This walk-through follows a nanobody, a single-domain antibody fragment, as its residues are replaced a few at a time against a Spx/MgsR family transcriptional regulator from Sutterella. Every structure and every binding outcome here is calculated, and none has been measured at the bench. Residues are numbered sequentially along each chain as shown.

Target sequence: MNKIYGIKNCGSVKKALEWFVARDLPFEFHDFRKEGIDPVLLDEWIAKTSCDVLLNRKGLLWRKLDKARREAVCDNPEGMRALMLENPVIIKRPVIVHPDGSVTVGVDEEAWERLAG

Starting design: QVQLQESGGGLVQPGGSLRLSCAASGRDFRLGQNSWFRQAPGKEREFVATALPEFDLTFYADSVQGRFTVSRDNAKNTVYLQMNSLKPEDTAVYYCAILVRTPSGEYETYWGQGTQVTVSS

Here is the predicted structure of the unmutated complex.
């Protein structure tokens, strides 16, 4: 079962949903805004990818952080982790946990072809 | 256990319309993601349309966009595919698929047996 994490009204999530339904690939959807994120789950994602991969530095929430806050998390994995726990919507979308437990971040159809099942 | 029964197929002239129905029956299930696929002779099964009610989204294959519409009646546990402006290339066996959550919390896809649509002059 693919587990898709993100925000329902996000364009990249909509693209992922369309990709999976067109291929009859089952999934569960988990909404960061509604459910938040489990610290244990985030730590598993970090271990399989990285804080740098997961943290969205191109979105609106990142741009709204003051300069001191952005500098405080630069090259600081614990700071990035804390930021993502406090503000799950700053995590890149979608995050997909594939049936074999592997994790992909963002729209990556090549990886999905190999991993979605 | 869920059983699906498709109906509404048949022979129709180009430009005509058909409405396919897929009635779900069984115990302890809720309709969620519901899809239509089709398979023409000698071809692979292809995606036609999917409704994701919890997202308020519907997706259509490019070949049917603007001509086909999915809908559903929750009281009857039935999903529909309205097919308008039919073309000979729409000729296929049409299958409904419904994703349901099992009592154990797992997700399973149930498929109907298919209904033939033939578009011919």
């Amino acid at each position: 079962m693919n587990k898709i994490y993100g925000i329902k009204n996000c364009g990249s999530v909509k693209k992922a949903l369309e990709w999976f339904v067109a291929r009859d690939l089952p999934f569960e959807f988990h909404d960061f805004r509604k459910e938040g994120i489990d610290p244990v789950l985030l730590d598993e994602w970090i271990a399989k990818t990285s804080c740098d991969v997961l943290l969205n530095r191109k979105g609106l929430l990142w741009r709204k952080l003051d300069k001191a806050r952005r500098e405080a998390v630069c090259d600081n994995p614990e700071g990035m982790r804390a930021l993502m726990l406090e503000n799950p919507v700053i995590i890149k979308r979608p995050v997909i946990v594939h049936p074999d437990g592997s994790v992909t971040v963002g729209v990556d159809e090549e990886a999905w072809e190999r991993l979605a099942g | 256990q869920v059983q699906l029964q498709e109906s509404g197929g048949g022979l129709v002239q180009p430009g005509g319309s058909l409405r396919l129905s897929c009635a779900a029956s069984g115990r302890d299930f809720r309709l969620g993601q519901n899809s239509w696929f089709r398979q023409a002779p000698g071809k692979e099964r292809e995606f036609v349309a999917t409704a994701l009610p919890e997202f308020d989204l519907t997706f259509y294959a490019d070949s049917v966009q603007g001509r086909f519409t999915v809908s559903r009646d929750n009281a009857k546990n039935t999903v529909y595919l309205q097919m308008n402006s039919l073309k000979p290339e729409d000729t296929a066996v049409y299958y409904c698929a419904i994703l349901v959550r099992t009592p154990s919390g797992e997700y399973e896809t149930y498929w109907g047996q298919g209904t033939q649509v033939t578009v011919s002059s």

The starting design sits on a helix of the target (K14, L17, E18, V21, A22), the neighboring strand (E28, F29, with F27 beside them) and nearby loops (M1, K8, D24, P26). The binder's CDR2 does most of the work: T50, L52 and F59 rest against the greasy side of the helix, L57 lies on K14, and F55 covers K8, L17 and F29. The backbone of E54 hydrogen-bonds to K8. From CDR3, Y107 covers the target's M1 and E28, while framework residues F37, F47 and W111 fill in around V21, A22 and D24. This is the first working design. Each mutant below is built on the working design of its moment and compared with it.

The first mutant combines L52I, L57F and L99G. In the binder, L52 nestles among the target's L17, V21 and F27, L57 lies on K14, and L99 in CDR3 only grazes P26. Carrying these replacements, the binder is predicted to attach to the target far less firmly, so the working design stays. The model finds no placement it trusts, leaving no new contacts to read. L52I changes shape while staying greasy, so fit may matter here, but the three replacements cannot be separated.

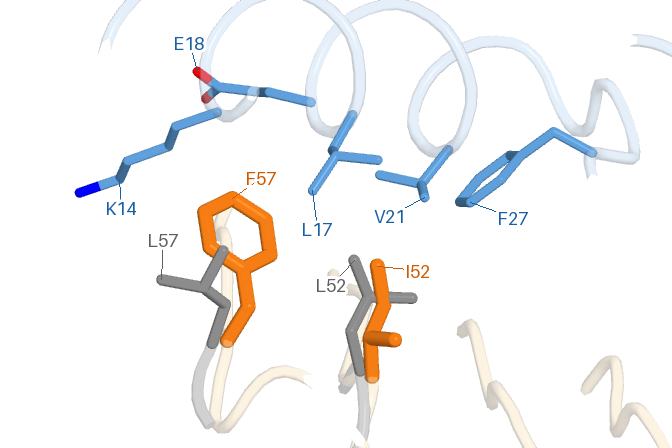
L52I and L57F, with the old side chains in gray, the new ones in orange and the target's K14, L17, E18, V21 and F27 in blue, the variant laid onto the earlier pose. Each close-up shows one of several predicted models, with close polar atoms joined by dashes; the description keeps to bonds found in a majority of the models.

The next mutant brings L52F, L57R, F59M and T109V. L52 and L57 have the roles just described; F59 spans the target's K14, L17, E18 and V21, and T109 makes slight contact with D24. The L52F, L57R, F59M, T109V variant is a drop: it is predicted to bind the target much worse, and the working design is kept. Again no reliable placement emerges. One likely contributor is R57, which puts a positive charge where the target already has K14.

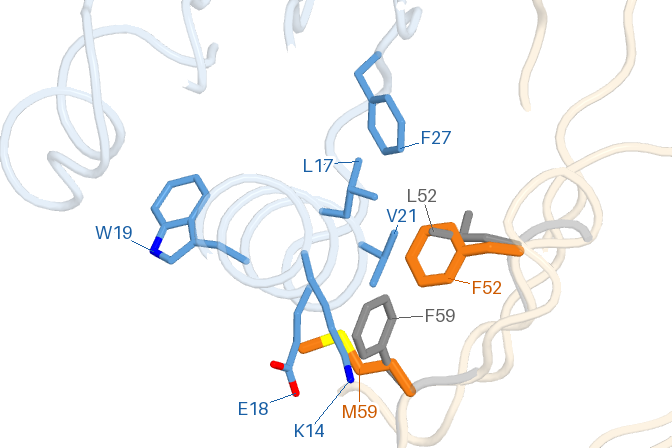
L52F and F59M near the target's K14, L17, E18, W19, V21 and F27, the variant laid onto the earlier pose.

Now L52V, E54D, F55L and Y107S go in together. They alter the L52 pocket, the residue whose backbone bonds to K8, the ring over K8, L17 and F29, and the ring over M1 and E28. The affinity of this variant, set against the working design, is predicted to come out far behind, and nothing carries forward. The modelled complex is too uncertain to show contacts. Y107S may hurt by swapping a broad aromatic ring for a tiny polar group.

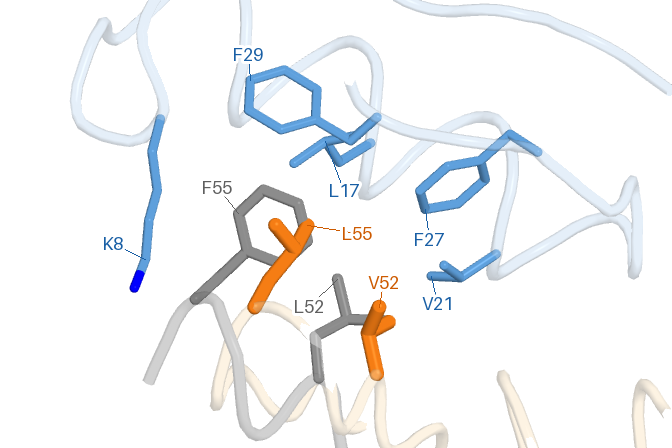
L52V and F55L beside the target's K8, L17, V21, F27 and F29.

The following mutant carries E54I, F55L and L99F. Before the change, E54 bonds to K8 through its backbone, F55 covers K8, L17 and F29, and L99 lightly meets P26. Together, E54I, F55L and L99F are predicted to weaken binding to the target greatly; the working design is unchanged. No dependable contacts can be described. E54I removes a negative charge close to the target's positive K8, which is a possible reason.

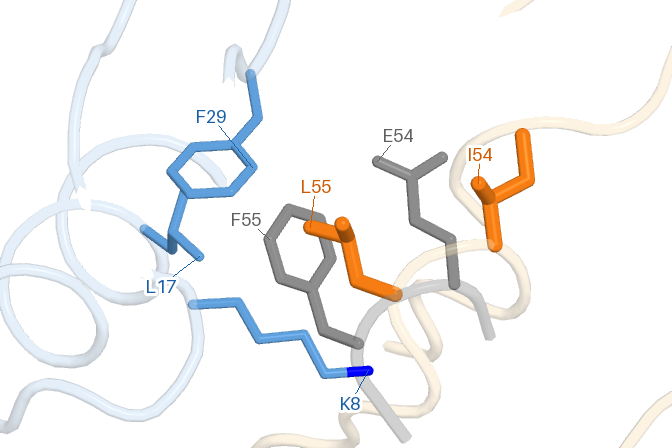
E54I and F55L beside the target's K8, L17 and F29.

Next come F55L, L57M and Y107F. F55 lies on the target's K8, L17 and F29, L57 on K14, and Y107 on M1 and E28. The predicted outcome of F55L, L57M and Y107F is a gain in binding to the target, so all three enter the working design. L55 now hydrogen-bonds to K8 through its backbone and still touches F29; M57 reaches K8, K14 and L17; F107 covers M1 and P26. Elsewhere F37 gains A22, R101 forms a salt bridge with the target's E28, and L52 lets go of L17. Methionine's long, flexible side chain probably helps M57 reach more of the surface, though the credit belongs to the set.

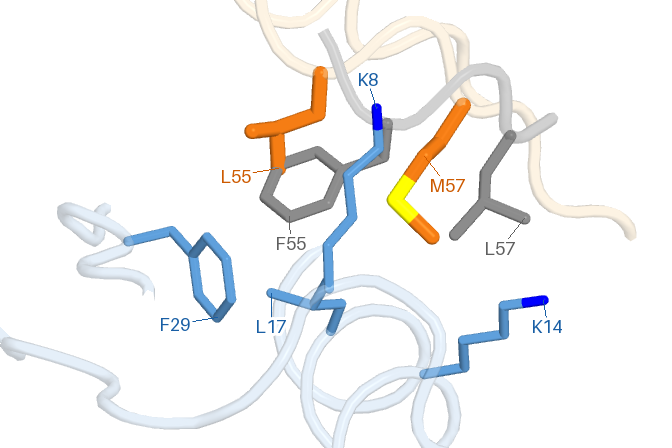
F55L and L57M beside the target's K8, K14, L17 and F29.

On this new base, the next mutant has Q33Y, D56Y and F59E. Q33 in CDR1 lightly touches V21, D24, L25 and F27, D56 grazes K8, and F59 spans K14, L17, E18 and V21. According to the prediction, this trio makes the binder much worse at holding the target, and it is discarded. The model cannot place it convincingly. F59E probably matters, since it sets a negative charge among greasy residues and near the target's own E18.

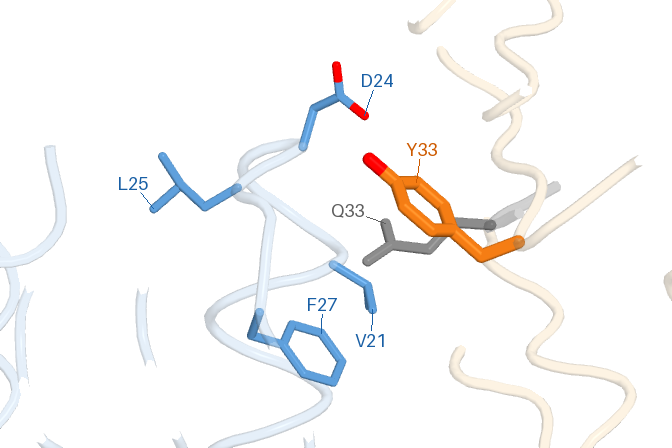
Q33Y near the target's V21, D24, L25 and F27, the variant laid onto the earlier pose.

T50E, D56I and F107W follow. T50 rests on the target's V21, D56 skims K8, and F107 covers M1 and P26. Carrying these, the binder is expected to attach to the target far less firmly; the working design stands. No trustworthy interface remains to inspect. A charged E50 facing greasy V21 is a plausible cause, but the other two changes may share the blame.

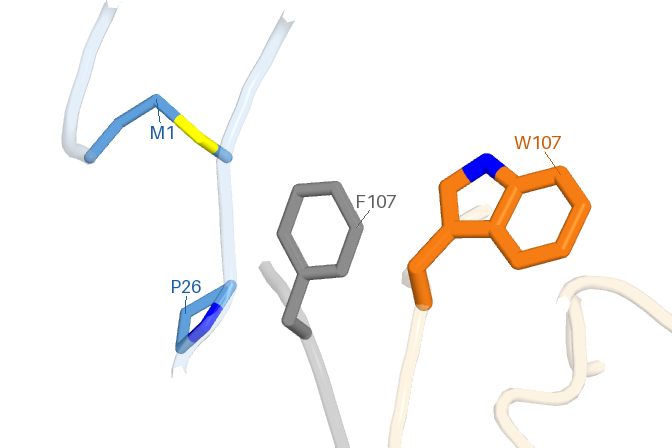
F107W near the target's M1 and P26, the variant laid onto the earlier pose.

Another mutant makes four replacements: L52H, L55F, L99V and F107L. L52 touches V21 and F27, L55 bonds to K8 by its backbone and meets F29, L99 rests on P26, and F107 covers M1 and P26. The variant is a drop, predicted to bind the target much worse, and none of it is kept. Its placement is unresolved. H52 would bring a polar ring to a greasy spot, which may be part of the trouble.

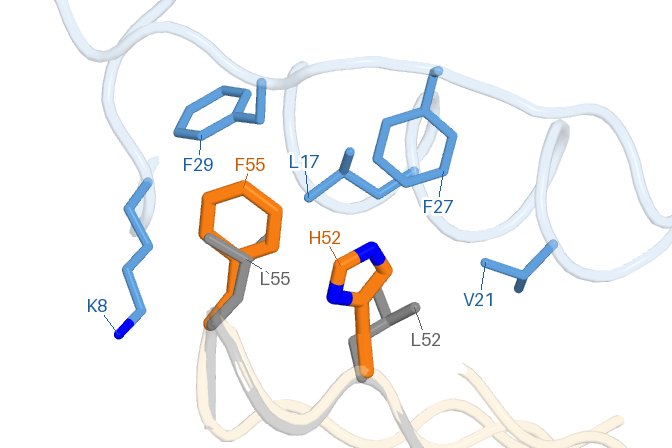
L52H and L55F near the target's K8, L17, V21, F27 and F29, the variant laid onto the earlier pose.

D28T, P53I and L99F come next. D28 in CDR1 and P53 in CDR2 have no steady contact with the target, while L99 sits on P26. The affinity of this variant, set against the working design, is predicted to come out far behind, so the design does not change. Here the contacts can be read: T28 and I53 still touch nothing steadily, and F99 keeps P26 and adds D24. These contacts do not explain the large loss.

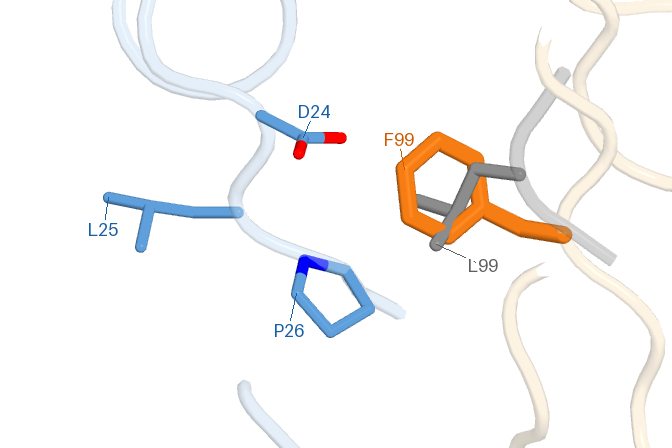
L99F beside the target's D24, L25 and P26.

The next set is T50V, L55Y and F59K. T50 rests on V21, L55 holds K8 through its backbone and touches F29, and F59 spans K14, L17, E18 and V21. T50V, L55Y and F59K together are predicted to weaken binding to the target greatly, and the working design remains. Contacts cannot be assigned. K59 would add a positive charge near the target's K14 while giving up an aromatic ring, a reasonable suspect.

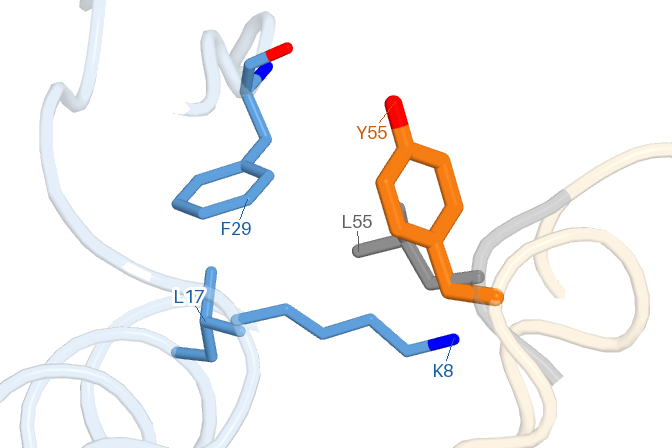
L55Y near the target's K8, L17 and F29, the variant laid onto the earlier pose.

D56F, L99F and R101L are tried together. D56 skims K8, L99 sits on P26, and R101 forms a salt bridge with the target's E28. The predicted outcome of D56F, L99F and R101L is a large loss of binding to the target; nothing is adopted. The modelled pose is unreliable. R101L cannot keep the salt bridge, because leucine carries no charge, and this may contribute.

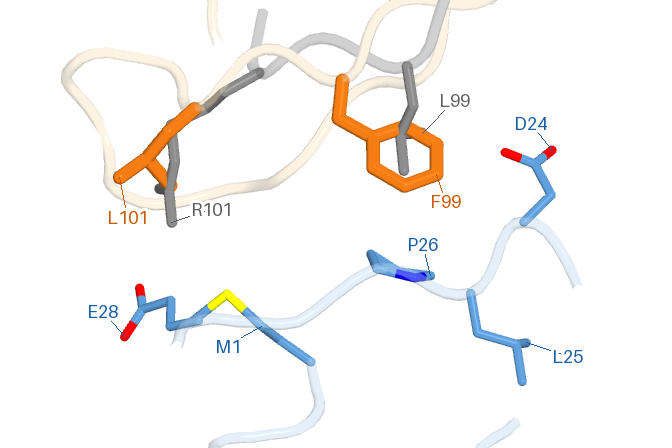
L99F and R101L beside the target's M1, D24, L25, P26 and E28.

Then come Q33V, R101K and F107W. Q33 has its light contacts around V21, D24, L25 and F27, R101 pairs with E28, and F107 covers M1 and P26. According to the prediction, these replacements make the binder much worse at holding the target, so the working design is retained. No firm placement appears. R101K preserves the positive charge, so charge loss is not the answer there; the extra bulk of W107 may be.

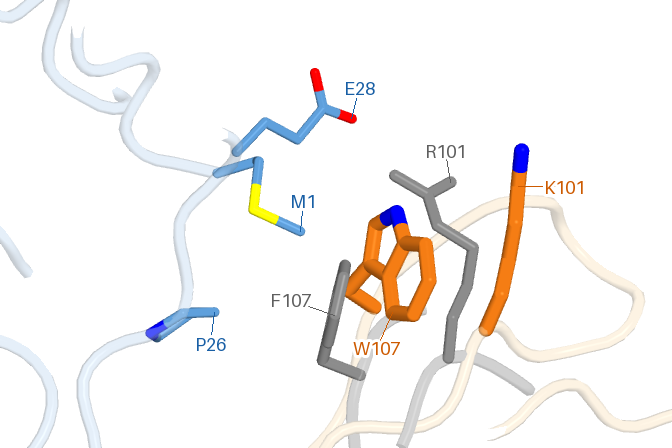
R101K and F107W beside the target's M1, P26 and E28.

The next mutant changes CDR3 alone, with L99F, P103A, E106T and T109Q. L99 sits on P26, T109 hydrogen-bonds to the target's D24, and P103 and E106 have no steady contact. Carrying these four, the binder is predicted to attach to the target more firmly, and they join the working design. F99 touches D24 and P26, and Q109 keeps the bond to D24. The side chain of Q33 now bonds to the backbone of L25 and F27 and touches F27's side chain, while F37 loses A22. The larger ring of F99 may help, yet it made the same contacts in a mutant that fared badly, so its companions clearly matter.

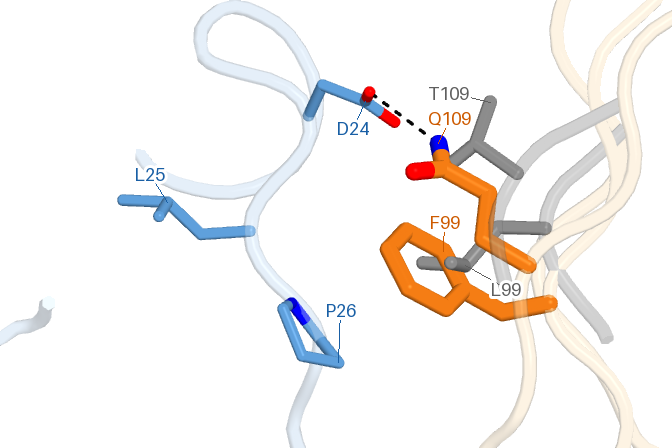
L99F and T109Q beside the target's D24, L25 and P26.

D28P, G32L and P53I are next, at three positions with no steady contact with the target. The D28P, G32L, P53I variant is a keeper: it is predicted to bind the target better, and all three changes carry forward. The new residues still make no steady contact. L52 regains L17, while Q33 loses its bonds to L25 and F27. The contacts do not account for the gain. P53I also appeared earlier in a losing set, so its effect alone is unknown.

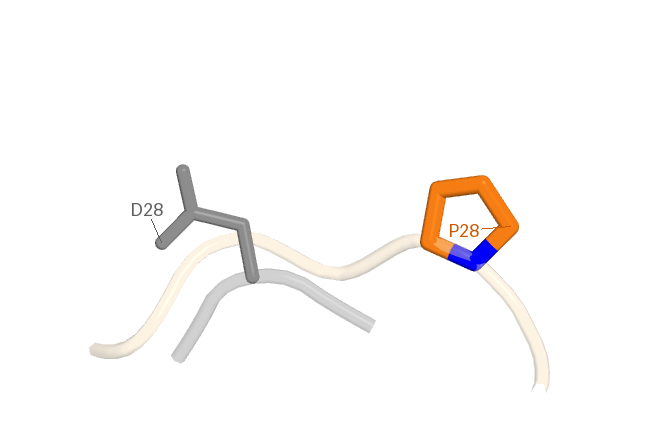
D28P, with the old binder laid onto the new pose and no target residue close enough to be drawn.

Another mutant combines T50V, L55V and F107Y. T50 rests on V21, L55 bonds to K8 by its backbone and touches F29, and F107 now covers M1 and E28. The affinity of this variant, set against the working design, is predicted to come out far behind, and the design holds. No dependable pose is available. V55 is shorter than leucine and may reach F29 less well.

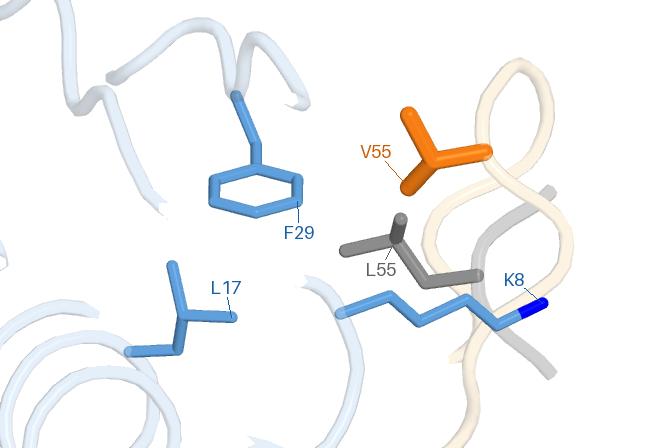
L55V beside the target's K8, L17 and F29.

Q33F, F59Y, F99S and R101E form the next mutant. Q33 lightly touches V21 and F27, F59 covers L17, E18 and V21, F99 covers M1 and P26, and R101 no longer has a steady partner. The four replacements are predicted to weaken binding to the target greatly, so they are dropped. The binder lands differently: F33 meets the target's G36 and P88, Y59 meets R33, and S99 touches nothing steadily. E101 lies near the target's E86, and that pairing of like charges probably disfavors the new arrangement.

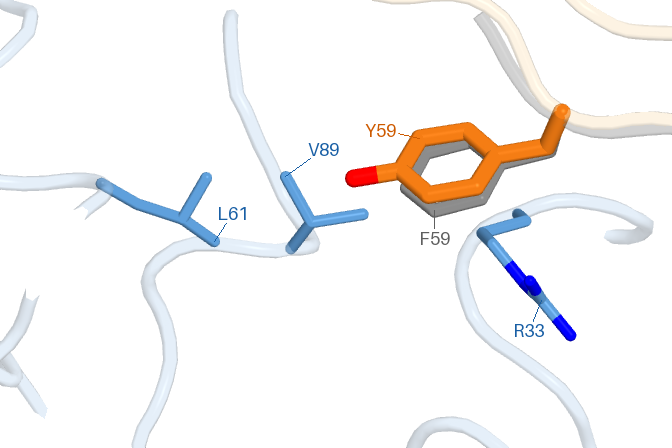
F59Y near the target's R33, L61 and V89, with the old binder laid onto the new pose.

The best design overall is therefore the one that took on D28P, G32L and P53I, on top of the two earlier winning sets. It is predicted to bind far better than the starting design, with a confidently modelled interface.

Final design: QVQLQESGGGLVQPGGSLRLSCAASGRPFRLLQNSWFRQAPGKEREFVATALIELDMTFYADSVQGRFTVSRDNAKNTVYLQMNSLKPEDTAVYYCAIFVRTASGTFEQYWGQGTQVTVSS

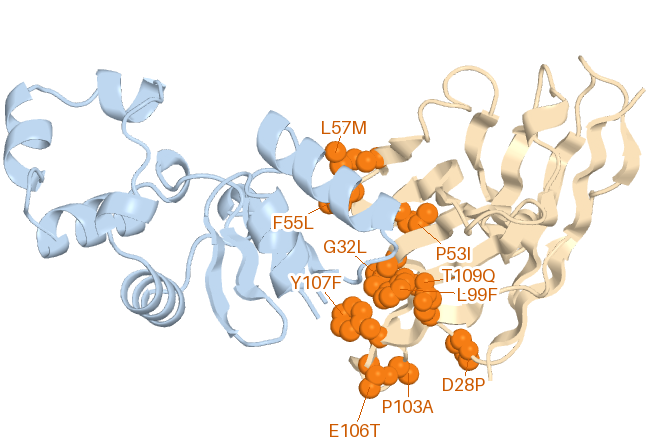
The whole final complex, with the target in pale blue, the binder in pale orange and the side chains that differ from the start as orange spheres.

What does this target want from a binder? The predictions favor a greasy CDR2 surface against the helix: L52 on L17 and F27, F59 on L17, E18 and V21, and small T50 on V21, backed by F47. Every replacement tried at 50, 52 or 59 came in a losing set, including charged ones at 50 and 59, though none was tested alone. Beside K8 and K14, they favor L55, whose backbone holds K8, and a long, uncharged M57; arginine at 57 is best avoided. Over M1, P26 and E28, they favor aromatic rings at 99 and 107. F107 belongs to every improved design, while serine, leucine and tryptophan there appear only in losing sets; F99 succeeds only in some company. Around D24, R45 offers a salt bridge, Q109 a hydrogen bond and F37 a greasy contact. Finally, positions 28, 32 and 53 show that residues without steady contact can accompany a predicted gain that the interface alone does not explain.